The target is an MxaD family protein from a Gammaproteobacteria bacterium: MEKIKEIKELIYPASSVWSIISDISRCDWVPGVESIELEGNKRVFKMQGMGRLVEEILSCDNDEMKLTYSAIETIAPISHHLATIKLTERDDKTIFEWSTEIDPPEFSDAIRQGMLASLDKLEEVLKNT

The starting binder is a nanobody, numbered sequentially along its chain: EVQLVESGGGLVQPGGSLRLSCAASGFAFSSLVMSWVRQAPGKGLEWIGRILTNGNTDYNPSLESLVTISRDNSKNTLYLQMNSLRAEDTATYYCARIALSYEDGIFKVYMDVWGQGTTVTVSS

Here is the predicted structure of the unmutated complex.
Amino acid sequence: MEKIKEIKELIYPASSVWSIISDISRCDWVPGVESIELEGNKRVFKMQGMGRLVEEILSCDNDEMKLTYSAIETIAPISHHLATIKLTERDDKTIFEWSTEIDPPEFSDAIRQGMLASLDKLEEVLKNT
Amino acid sequence: EVQLVESGGGLVQPGGSLRLSCAASGFAFSSLVMSWVRQAPGKGLEWIGRILTNGNTDYNPSLESLVTISRDNSKNTLYLQMNSLRAEDTATYYCARIALSYEDGIFKVYMDVWGQGTTVTVSS
């Protein structure tokens, strides 16, 4: 098991960032995903190169600006995945924390690169909003 | 040095059974997903199945009834049990380690370390 943590300061209000993150079917900020279907507490989508994924939304706390989710179906042979996005407001900016637990630990570098790419695209979406 | 070494191949009669072993060294075997692949003479690679770190297995549907993959993490060893063998099961059998990469917006699942293979011949 490996733990990944990325922290980034975004020059946008936390409410603006959270409106994107808490909209759990929104994928314009996620590379390689064209659409997301919601099935109860699950989001079902295809990711380029990876095929079909199912993520279970474990909690979405608007007061804490915290989203916790897990990939429960993927062609990648993952035995454990748990992710948390937590936003903290600081003045007119956002501290974006993204934590991921992954097993096997050897997948952590690839997962981290995917997270960083999504963060870059999120900034592009925010800039154009 | 990361290394995988298969063993247990040989001649077996049709209907017989065989267990292949794959000895792993140079990495944290218990922390990695392992797979078996085979190549019949003159044919391409055929995926057999994989075993996750929690022991869960996933098989090629066409082979699922014939094979069982297991692991012994205390011995750093991967196993392939094959039953009811047929002539078309004649092949070189490889174990491989599964990896994940991310490049240019795309994740890829692939096999990054392979053994040299062990040959199974099913013949009367």
């Amino acid at each position: 098991m490996e733990k990944i943590k990325e922290i980034k300061e975004l020059i946008y209000p936390a409410s603006s960032v959270w409106s994107i993150i808490s909209d759990i079917s929104r994928c314009d900020w996620v590379p390689g995903v064209e659409s997301i279907e919601l099935e109860g507490n699950k989001r079902v989508f295809k990711m380029q190169g990876m095929g079909r994924l199912v993520e279970e939304i474990l909690s979405c706390d608007n007061d804490e600006m915290k989203l916790t989710y897990s990939a429960i179906e993927t062609i990648a042979p993952i035995s454990h995945h748990l992710a948390t996005i937590k936003l903290t407001e600081r003045d007119d900016k956002t501290i974006f924390e993204w934590s991921t637990e992954i097993d096997p630990p050897e997948f952590s570098d690839a997962i981290r690169q995917g997270m960083l790419a999504s963060l870059d695209k999120l900034e592009e979406v925010l800039k154009n909003t | 040095e990361v290394q995988l070494v298969e063993s247990g191949g040989g001649l077996v009669q049709p209907g017989g059974s065989l267990r292949l072993s794959c000895a792993a060294s140079g990495f944290a075997f218990s922390s990695l997903v392992m797979s078996w692949v085979r190549q019949a003479p003159g044919k391409g690679l055929e995926w057999i199945g994989r075993i996750l770190t929690n022991g869960n297995t996933d098989y090629n549907p066409s082979l699922e009834s014939l094979v069982t993959i297991s692991r012994d993490n205390s011995k750093n060893t991967l196993y392939l049990q094959m039953n009811s063998l047929r002539a078309e099961d004649t092949a070189t059998y490889y174990c491989a380690r599964i990896a994940l990469s991310y490049e240019d917006g795309i994740f890829k699942v692939y096999m990054d370390v392979w053994g040299q293979g062990t040959t199974v011949t099913v013949s009367s």

All structures and changes in binding described here are computed predictions, not laboratory measurements.

The first variant combines Ser31Ile and Val33Leu in CDR1, which are predicted to leave the nanobody a much weaker binder. The larger side chains keep the same target partners, Pro105 for residue 31 and Pro77 and Pro104 for residue 33. Nearby, however, binder Thr53 loses its hydrogen bond to target Asp103, and CDR2 loses some packing. The extra bulk may hold that loop away from the surface. The starting design remains the incumbent, the best so far.

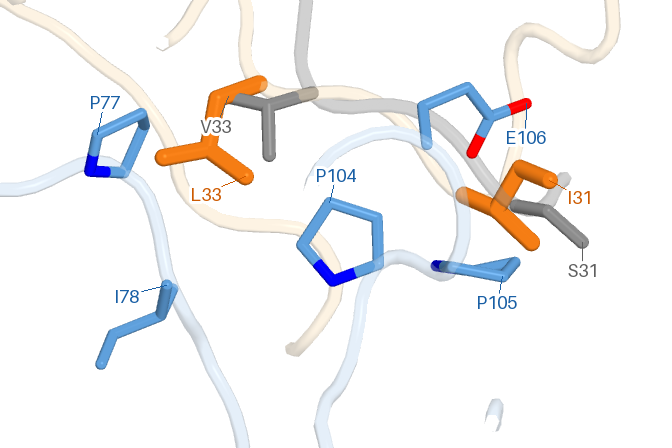
Ser31Ile and Val33Leu near target Pro77, Pro104 and Pro105, with old side chains gray, new ones orange and target residues blue. Here and below, any dashes link polar atoms that lie close in one sampled model; some don't hold up in repeat predictions, and the text doesn't count them.

Following Ala99Lys and Tyr102Thr in CDR3, the target is expected to be bound about as well as by the incumbent. Lys99 forms a salt bridge with target Glu106. On the target helix, the small threonine keeps Ala110 and Gln113 but gives up the tyrosine's reach to Gly114 and Ala117. A gain and a loss may be cancelling, and neither edit is kept.

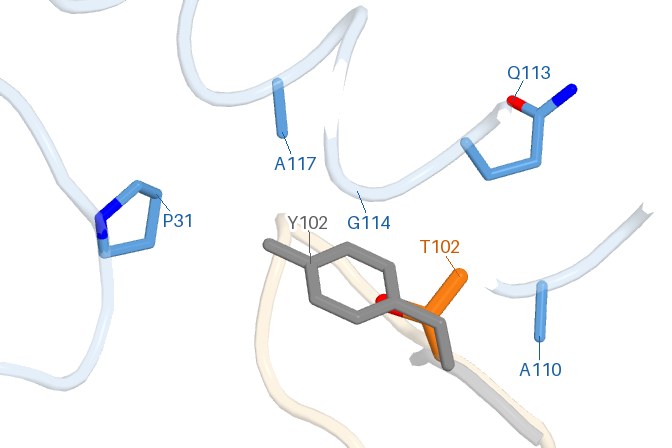
Tyr102Thr beside target Ala110, Gln113, Gly114 and Ala117.

Applied to the incumbent, Ile98Asn and Ile106Pro strongly disfavor predicted binding. These CDR3 isoleucines rest on target Pro77 and Gln48, respectively. The variant cannot be placed reliably on the target, so its contacts are unknown. Proline could distort the loop, and asparagine may be too short to cover the target's proline ring. Both edits are dropped.

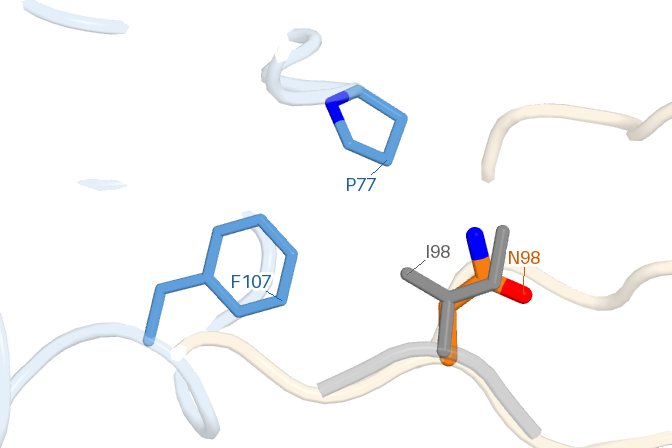
Ile98Asn, overlaid on the incumbent's pose, near target Pro77 and Phe107.

Scoring Ala99Gly with Ile106Gln suggests much poorer binding to the target. Residue 99 only grazes target Phe107 either way, while Gln106 stays against target Gln48 and adds a hydrogen bond to the backbone of Gly49. Binder Phe107 gains target Gly114, and binder Leu100 loses target Ile111. These modest changes do not readily explain so large a drop, but they show that a new hydrogen bond is no guarantee of improvement. The incumbent stays.

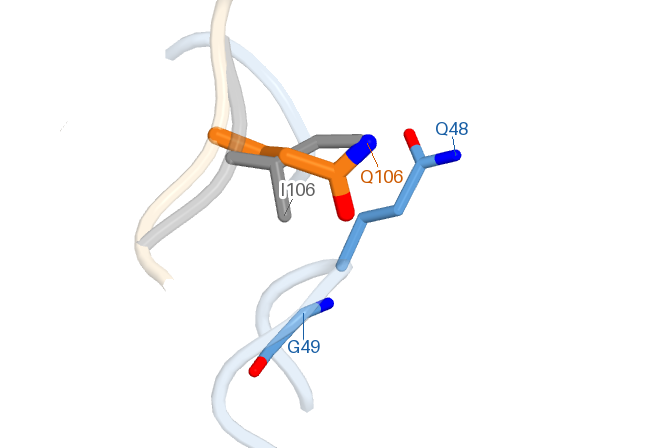
Ile106Gln beside target Gln48 and Gly49.

The Leu52Asp and Asn54Asp substitutions in CDR2 sharply reduce predicted affinity for the target. Leu52 lies against target Pro77 and Ser79, whereas Asp52 finds no lasting partner, and residue 54 now only brushes Ser79. The hydrogen bond from binder Thr53 to target Asp103 also disappears. Two carboxylates are probably costly to strip of water here and may repel that acidic target residue. The pair is discarded.

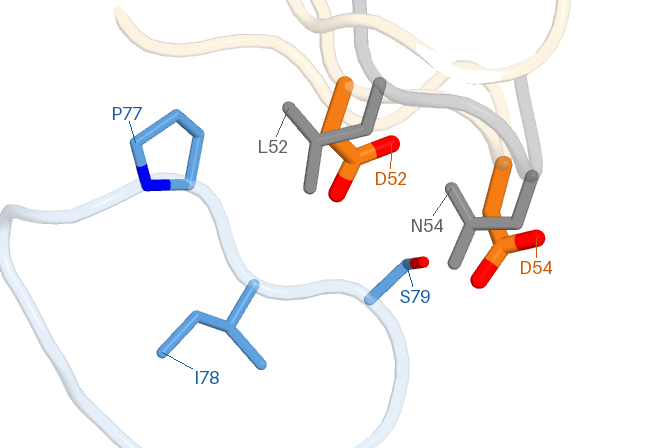
Leu52Asp and Asn54Asp near target Pro77, Ile78 and Ser79.

Tyr102Ile with Val109Met leaves the binder's modelled hold on the target far looser than the incumbent's. Met109 spreads beyond the valine's partner, target Ala76, to Met50, Ile75 and Pro77, while Ile102 loses Gly114 and Ala117 on the target helix. Threonine lost the same helix contacts in a neutral variant, so either Lys99 compensated there or the methionine carries a cost of its own despite touching more. Neither edit is retained.

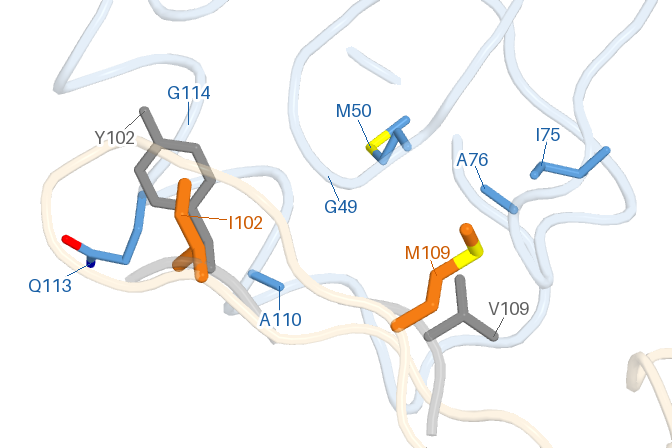
Tyr102Ile and Val109Met among target Met50, Ile75, Ala76, Ala110 and Gln113.

Ser101Asn and Phe107Val make the nanobody a weaker binder in the prediction. Residue 101 remains at the fringe of target Ala110. The binder's Phe107 ring spans target Met47, Met50, Ala110 and Ile111, but valine reaches only Met50, and the binder shifts, rearranging its CDR1 contacts. A large hydrophobic side chain seems to anchor CDR3 in this nonpolar patch. The incumbent is unchanged.

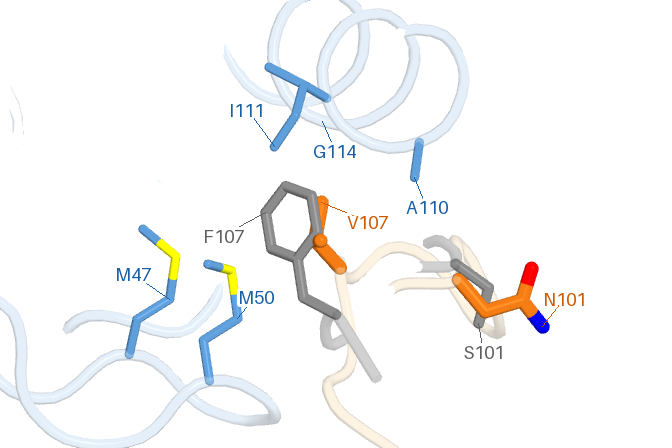
Phe107Val and Ser101Asn near target Met47, Met50, Ala110 and Ile111.

After Arg50Asp and Leu100Gln, the target is predicted to be bound far less well than by the incumbent. Arg50 in CDR2 donates a hydrogen bond to the backbone of target Ile75 and leans on Pro77, while Leu100 sits against target Phe107, Ala110 and Ile111. No dependable arrangement emerges for the variant, which is set aside. Aspartate cannot replace the long hydrogen-bond donor, and glutamine brings a polar amide to a greasy surface, so either could be responsible.

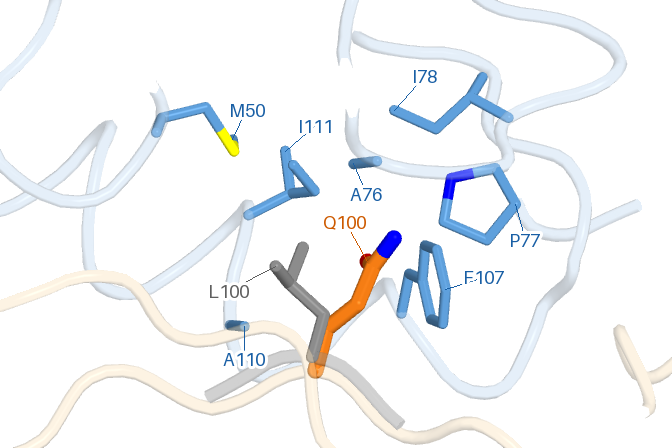
Leu100Gln, overlaid on the incumbent's pose, near target Phe107, Ala110 and Ile111.

Introduced together, Tyr102His and Gly105Met weigh heavily against binding in the model. His102 retains target Ala110, Gln113 and Gly114 but not Ala117. Met105 now lies on target Pro31 and Ala117, where glycine made only glancing contact with the surface, and binder Thr53 loses its hydrogen bond to target Ser79. The smaller, more polar ring may suit the helix poorly, or the methionine may crowd the loop tip. Neither goes forward.

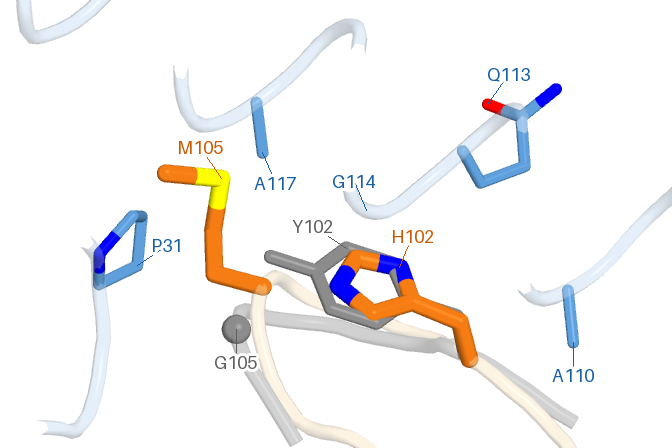
Tyr102His and Gly105Met beside target Pro31, Ala110, Gly114 and Ala117.

Scoring Leu32Phe with Tyr102Phe predicts better binding to the target. In CDR1, Leu32 meets only target Glu106, whereas Phe32 also covers Pro104 and Phe107. Phe102 keeps all the tyrosine's helix contacts, suggesting that the hydroxyl is dispensable. Neighboring contacts adjust, with binder Ser31 trading its packing on target Pro105 for a hydrogen bond to Asp103. Broader ring packing at 32 is a plausible reason, though the two edits are not separated. This variant becomes the incumbent.

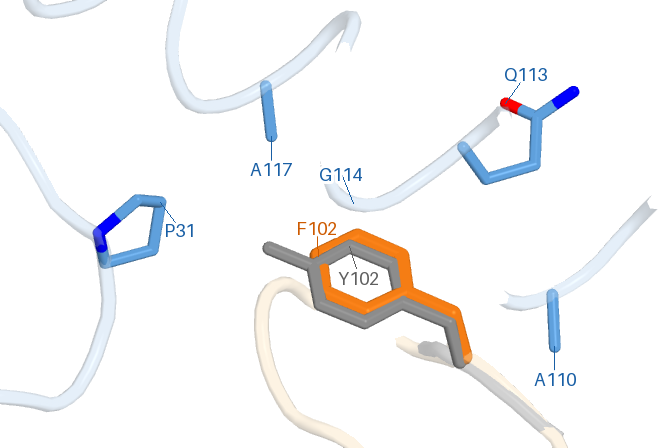
Tyr102Phe against target Ala110, Gln113, Gly114 and Ala117.

The Arg50Ser and Phe102Leu substitutions greatly reduce computed affinity for the target. The variant has no trustworthy placement, so only the old contacts can be read. Serine is probably too short for the arginine's hydrogen bond to the target Ile75 backbone, and leucine lacks the flat face that lies along the helix. Both replacements of Arg50 have now fared badly, each alongside another edit. The incumbent stands.

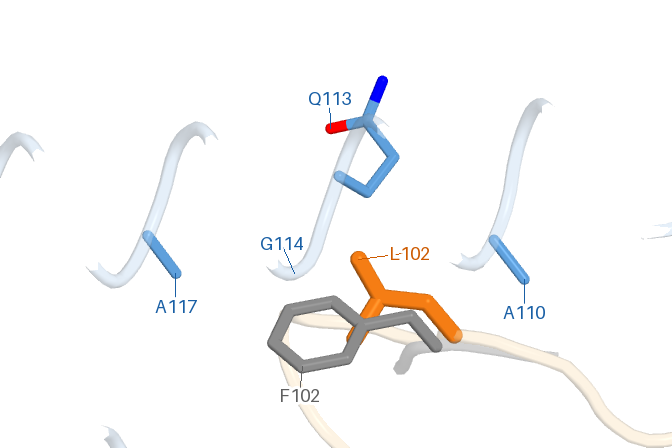
Phe102Leu, overlaid on the incumbent's pose, beside target Ala110, Gln113, Gly114 and Ala117.

Ala99Gly and Ile106Val leave the predicted hold on the target about as it was. Glycine gives up most of the alanine's current contact with target Phe107, valine still rests on target Gln48, and binder Leu100 picks up target Ile78. Since Ala99Gly is tolerated here, suspicion for its earlier poor showing falls on Ile106Gln, although the incumbent has changed in between. The edits are not adopted.

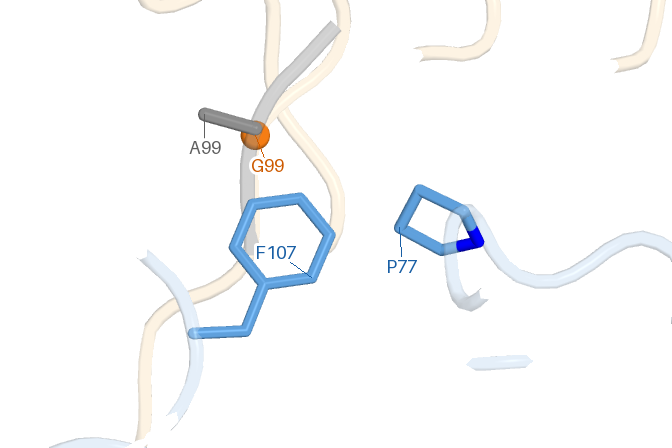
Ala99Gly near target Pro77 and Phe107.

Ile98Gln and Gly105Asn are predicted to leave the nanobody a stronger binder. Gln98 lies against target Pro77 just as isoleucine does, and Asn105 only skims target Pro31 and Ala117, little more than glycine manages. The contacts do not explain the gain, which might come from the shape or solvation of CDR3. Both edits join Phe32 and Phe102 in the new incumbent.

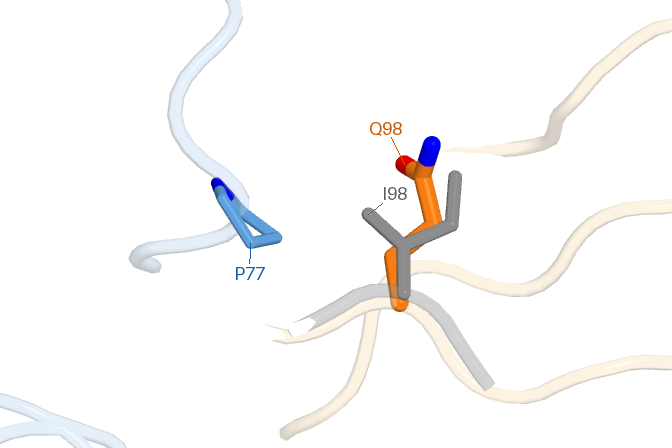
Ile98Gln beside target Pro77.

Following Asn105Thr and Phe107Val, the target is expected to be bound much more weakly than by the incumbent. Asn105 has little contact to lose, but binder Phe107 now bridges target Met47, Met50, Ala110, Ile111 and Gly114. The variant settles into no convincing position and is dropped. This second setback with Val107 points to loss of the ring, though the threonine may add to the damage.

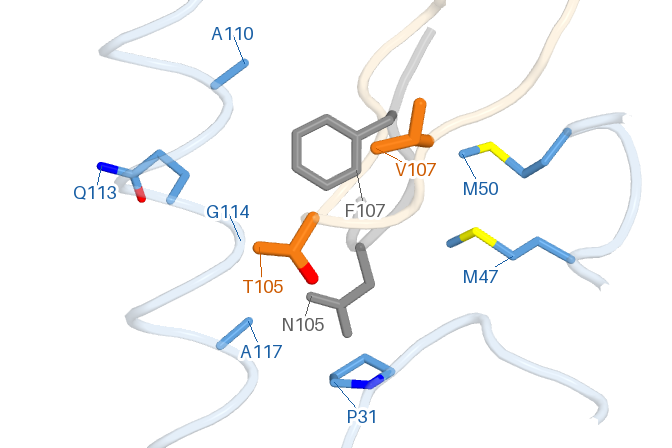
Phe107Val and Asn105Thr, overlaid on the incumbent's pose, near target Pro31, Met47, Met50 and Ala110.

Applied to the incumbent, Asp104Asn and Ile106Val are roughly neutral for predicted binding. Binder residue 104 has no persistent target partner with or without its charge, and valine again preserves the contact with target Gln48. A slightly smaller branched side chain appears sufficient at 106. With no clear gain, the incumbent is retained.

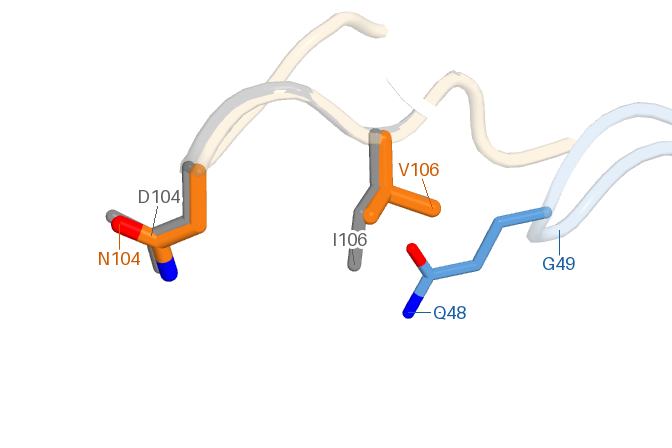
Ile106Val and Asp104Asn with target Gln48 and Gly49.

Scoring Phe32Tyr with Ile106Gln points to much poorer predicted binding. Tyr32 stays on target Pro104 and Phe107 and forms a hydrogen bond to Glu106. Gln106 still meets target Gln48, while binder Val109 loses target Met50. The contacts offer little explanation, but both variants carrying Gln106 have fallen far behind, so the tyrosine need not be at fault. Neither edit is kept.

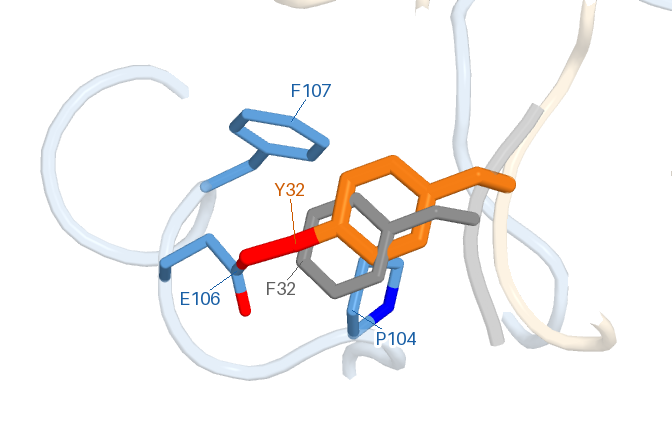
Phe32Tyr beside target Pro104, Glu106 and Phe107.

The Phe32Met and Gln98Ile substitutions reduce modelled affinity for the target. Met32 touches only target Glu106, as the original leucine did, losing Pro104 and Phe107. The restored Ile98 keeps target Pro77, while packing around CDR2 rearranges. The result fits a preference for a ring at 32, but the variant also undoes half of an earlier favorable pair, so the cause remains open. The incumbent stays.

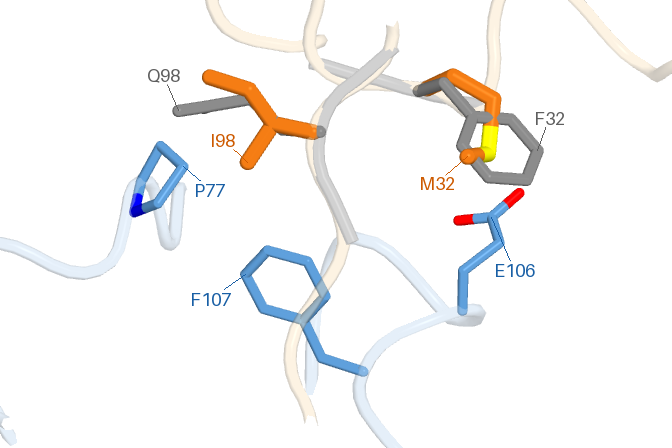
Phe32Met and Gln98Ile, with the incumbent overlaid on the variant's pose, near target Pro77, Glu106 and Phe107.

Ser31Gly with Phe102His leaves the computed hold on the target far looser. Ser31 only lightly meets target Ser79, Asp103 and Pro104, whereas Phe102 lies along the target helix from Ala110 to Ala117. The variant cannot be positioned with confidence and is rejected. Histidine at 102 again accompanies a large loss, perhaps because of its polarity, although glycine could also make CDR1 too flexible.

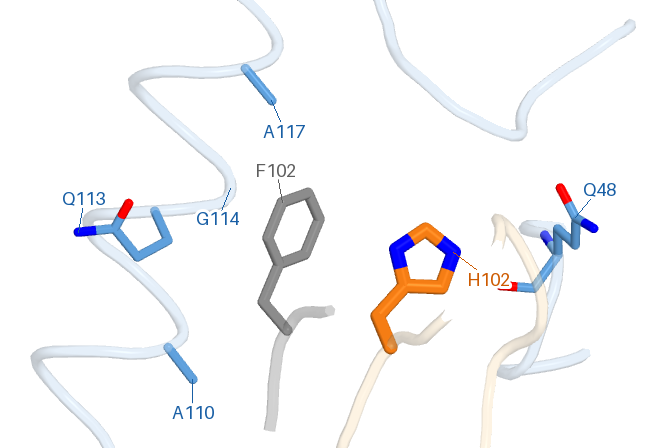
Phe102His, overlaid on the incumbent's pose, beside target Ala110, Gln113, Gly114 and Ala117.

The best design overall carries Leu32Phe, Ile98Gln, Tyr102Phe and Gly105Asn. Its interface is modelled with confidence, and it is predicted to bind far better than the starting nanobody.

Its sequence is: EVQLVESGGGLVQPGGSLRLSCAASGFAFSSFVMSWVRQAPGKGLEWIGRILTNGNTDYNPSLESLVTISRDNSKNTLYLQMNSLRAEDTATYYCARQALSFEDNIFKVYMDVWGQGTTVTVSS

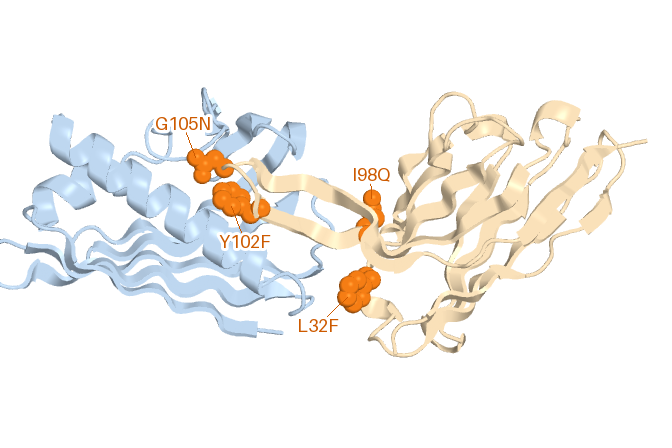
The whole final complex, with the target pale blue, the binder pale orange and the side chains that differ from the start as orange spheres.

Against this target, the predictions favor a largely nonpolar interface built around three binder phenylalanines. Phe32 covers target Pro104, Glu106 and Phe107. Phe102 lies along the target helix, where small Ala110, Gly114 and Ala117 leave room for a flat ring. Binder Phe107 bridges that helix and target Met47 and Met50, supported by the binder's hydrophobic Leu100 and Val109. Around the target's Pro77 loop, the predictions favor keeping the binder's compact Val33, an uncharged pair at 52 and 54, and Arg50 with its hydrogen bond to the target Ile75 backbone. Binder Gln98 and Asn105 are favored as a pair, for no evident contact reason, and position 106 accepts isoleucine or valine.

The changes to avoid, bearing in mind that all were tried in pairs, are replacing Arg50 with a short residue, adding aspartates to CDR2, enlarging 31 and 33 together, shrinking binder Phe107, and placing glutamine at 100 or 106 or proline at 106. Histidine, leucine and isoleucine at 102 also appear only in much poorer variants. Extra contacts or hydrogen bonds alone are an unreliable guide, since several variants gain them and are still predicted to bind far worse.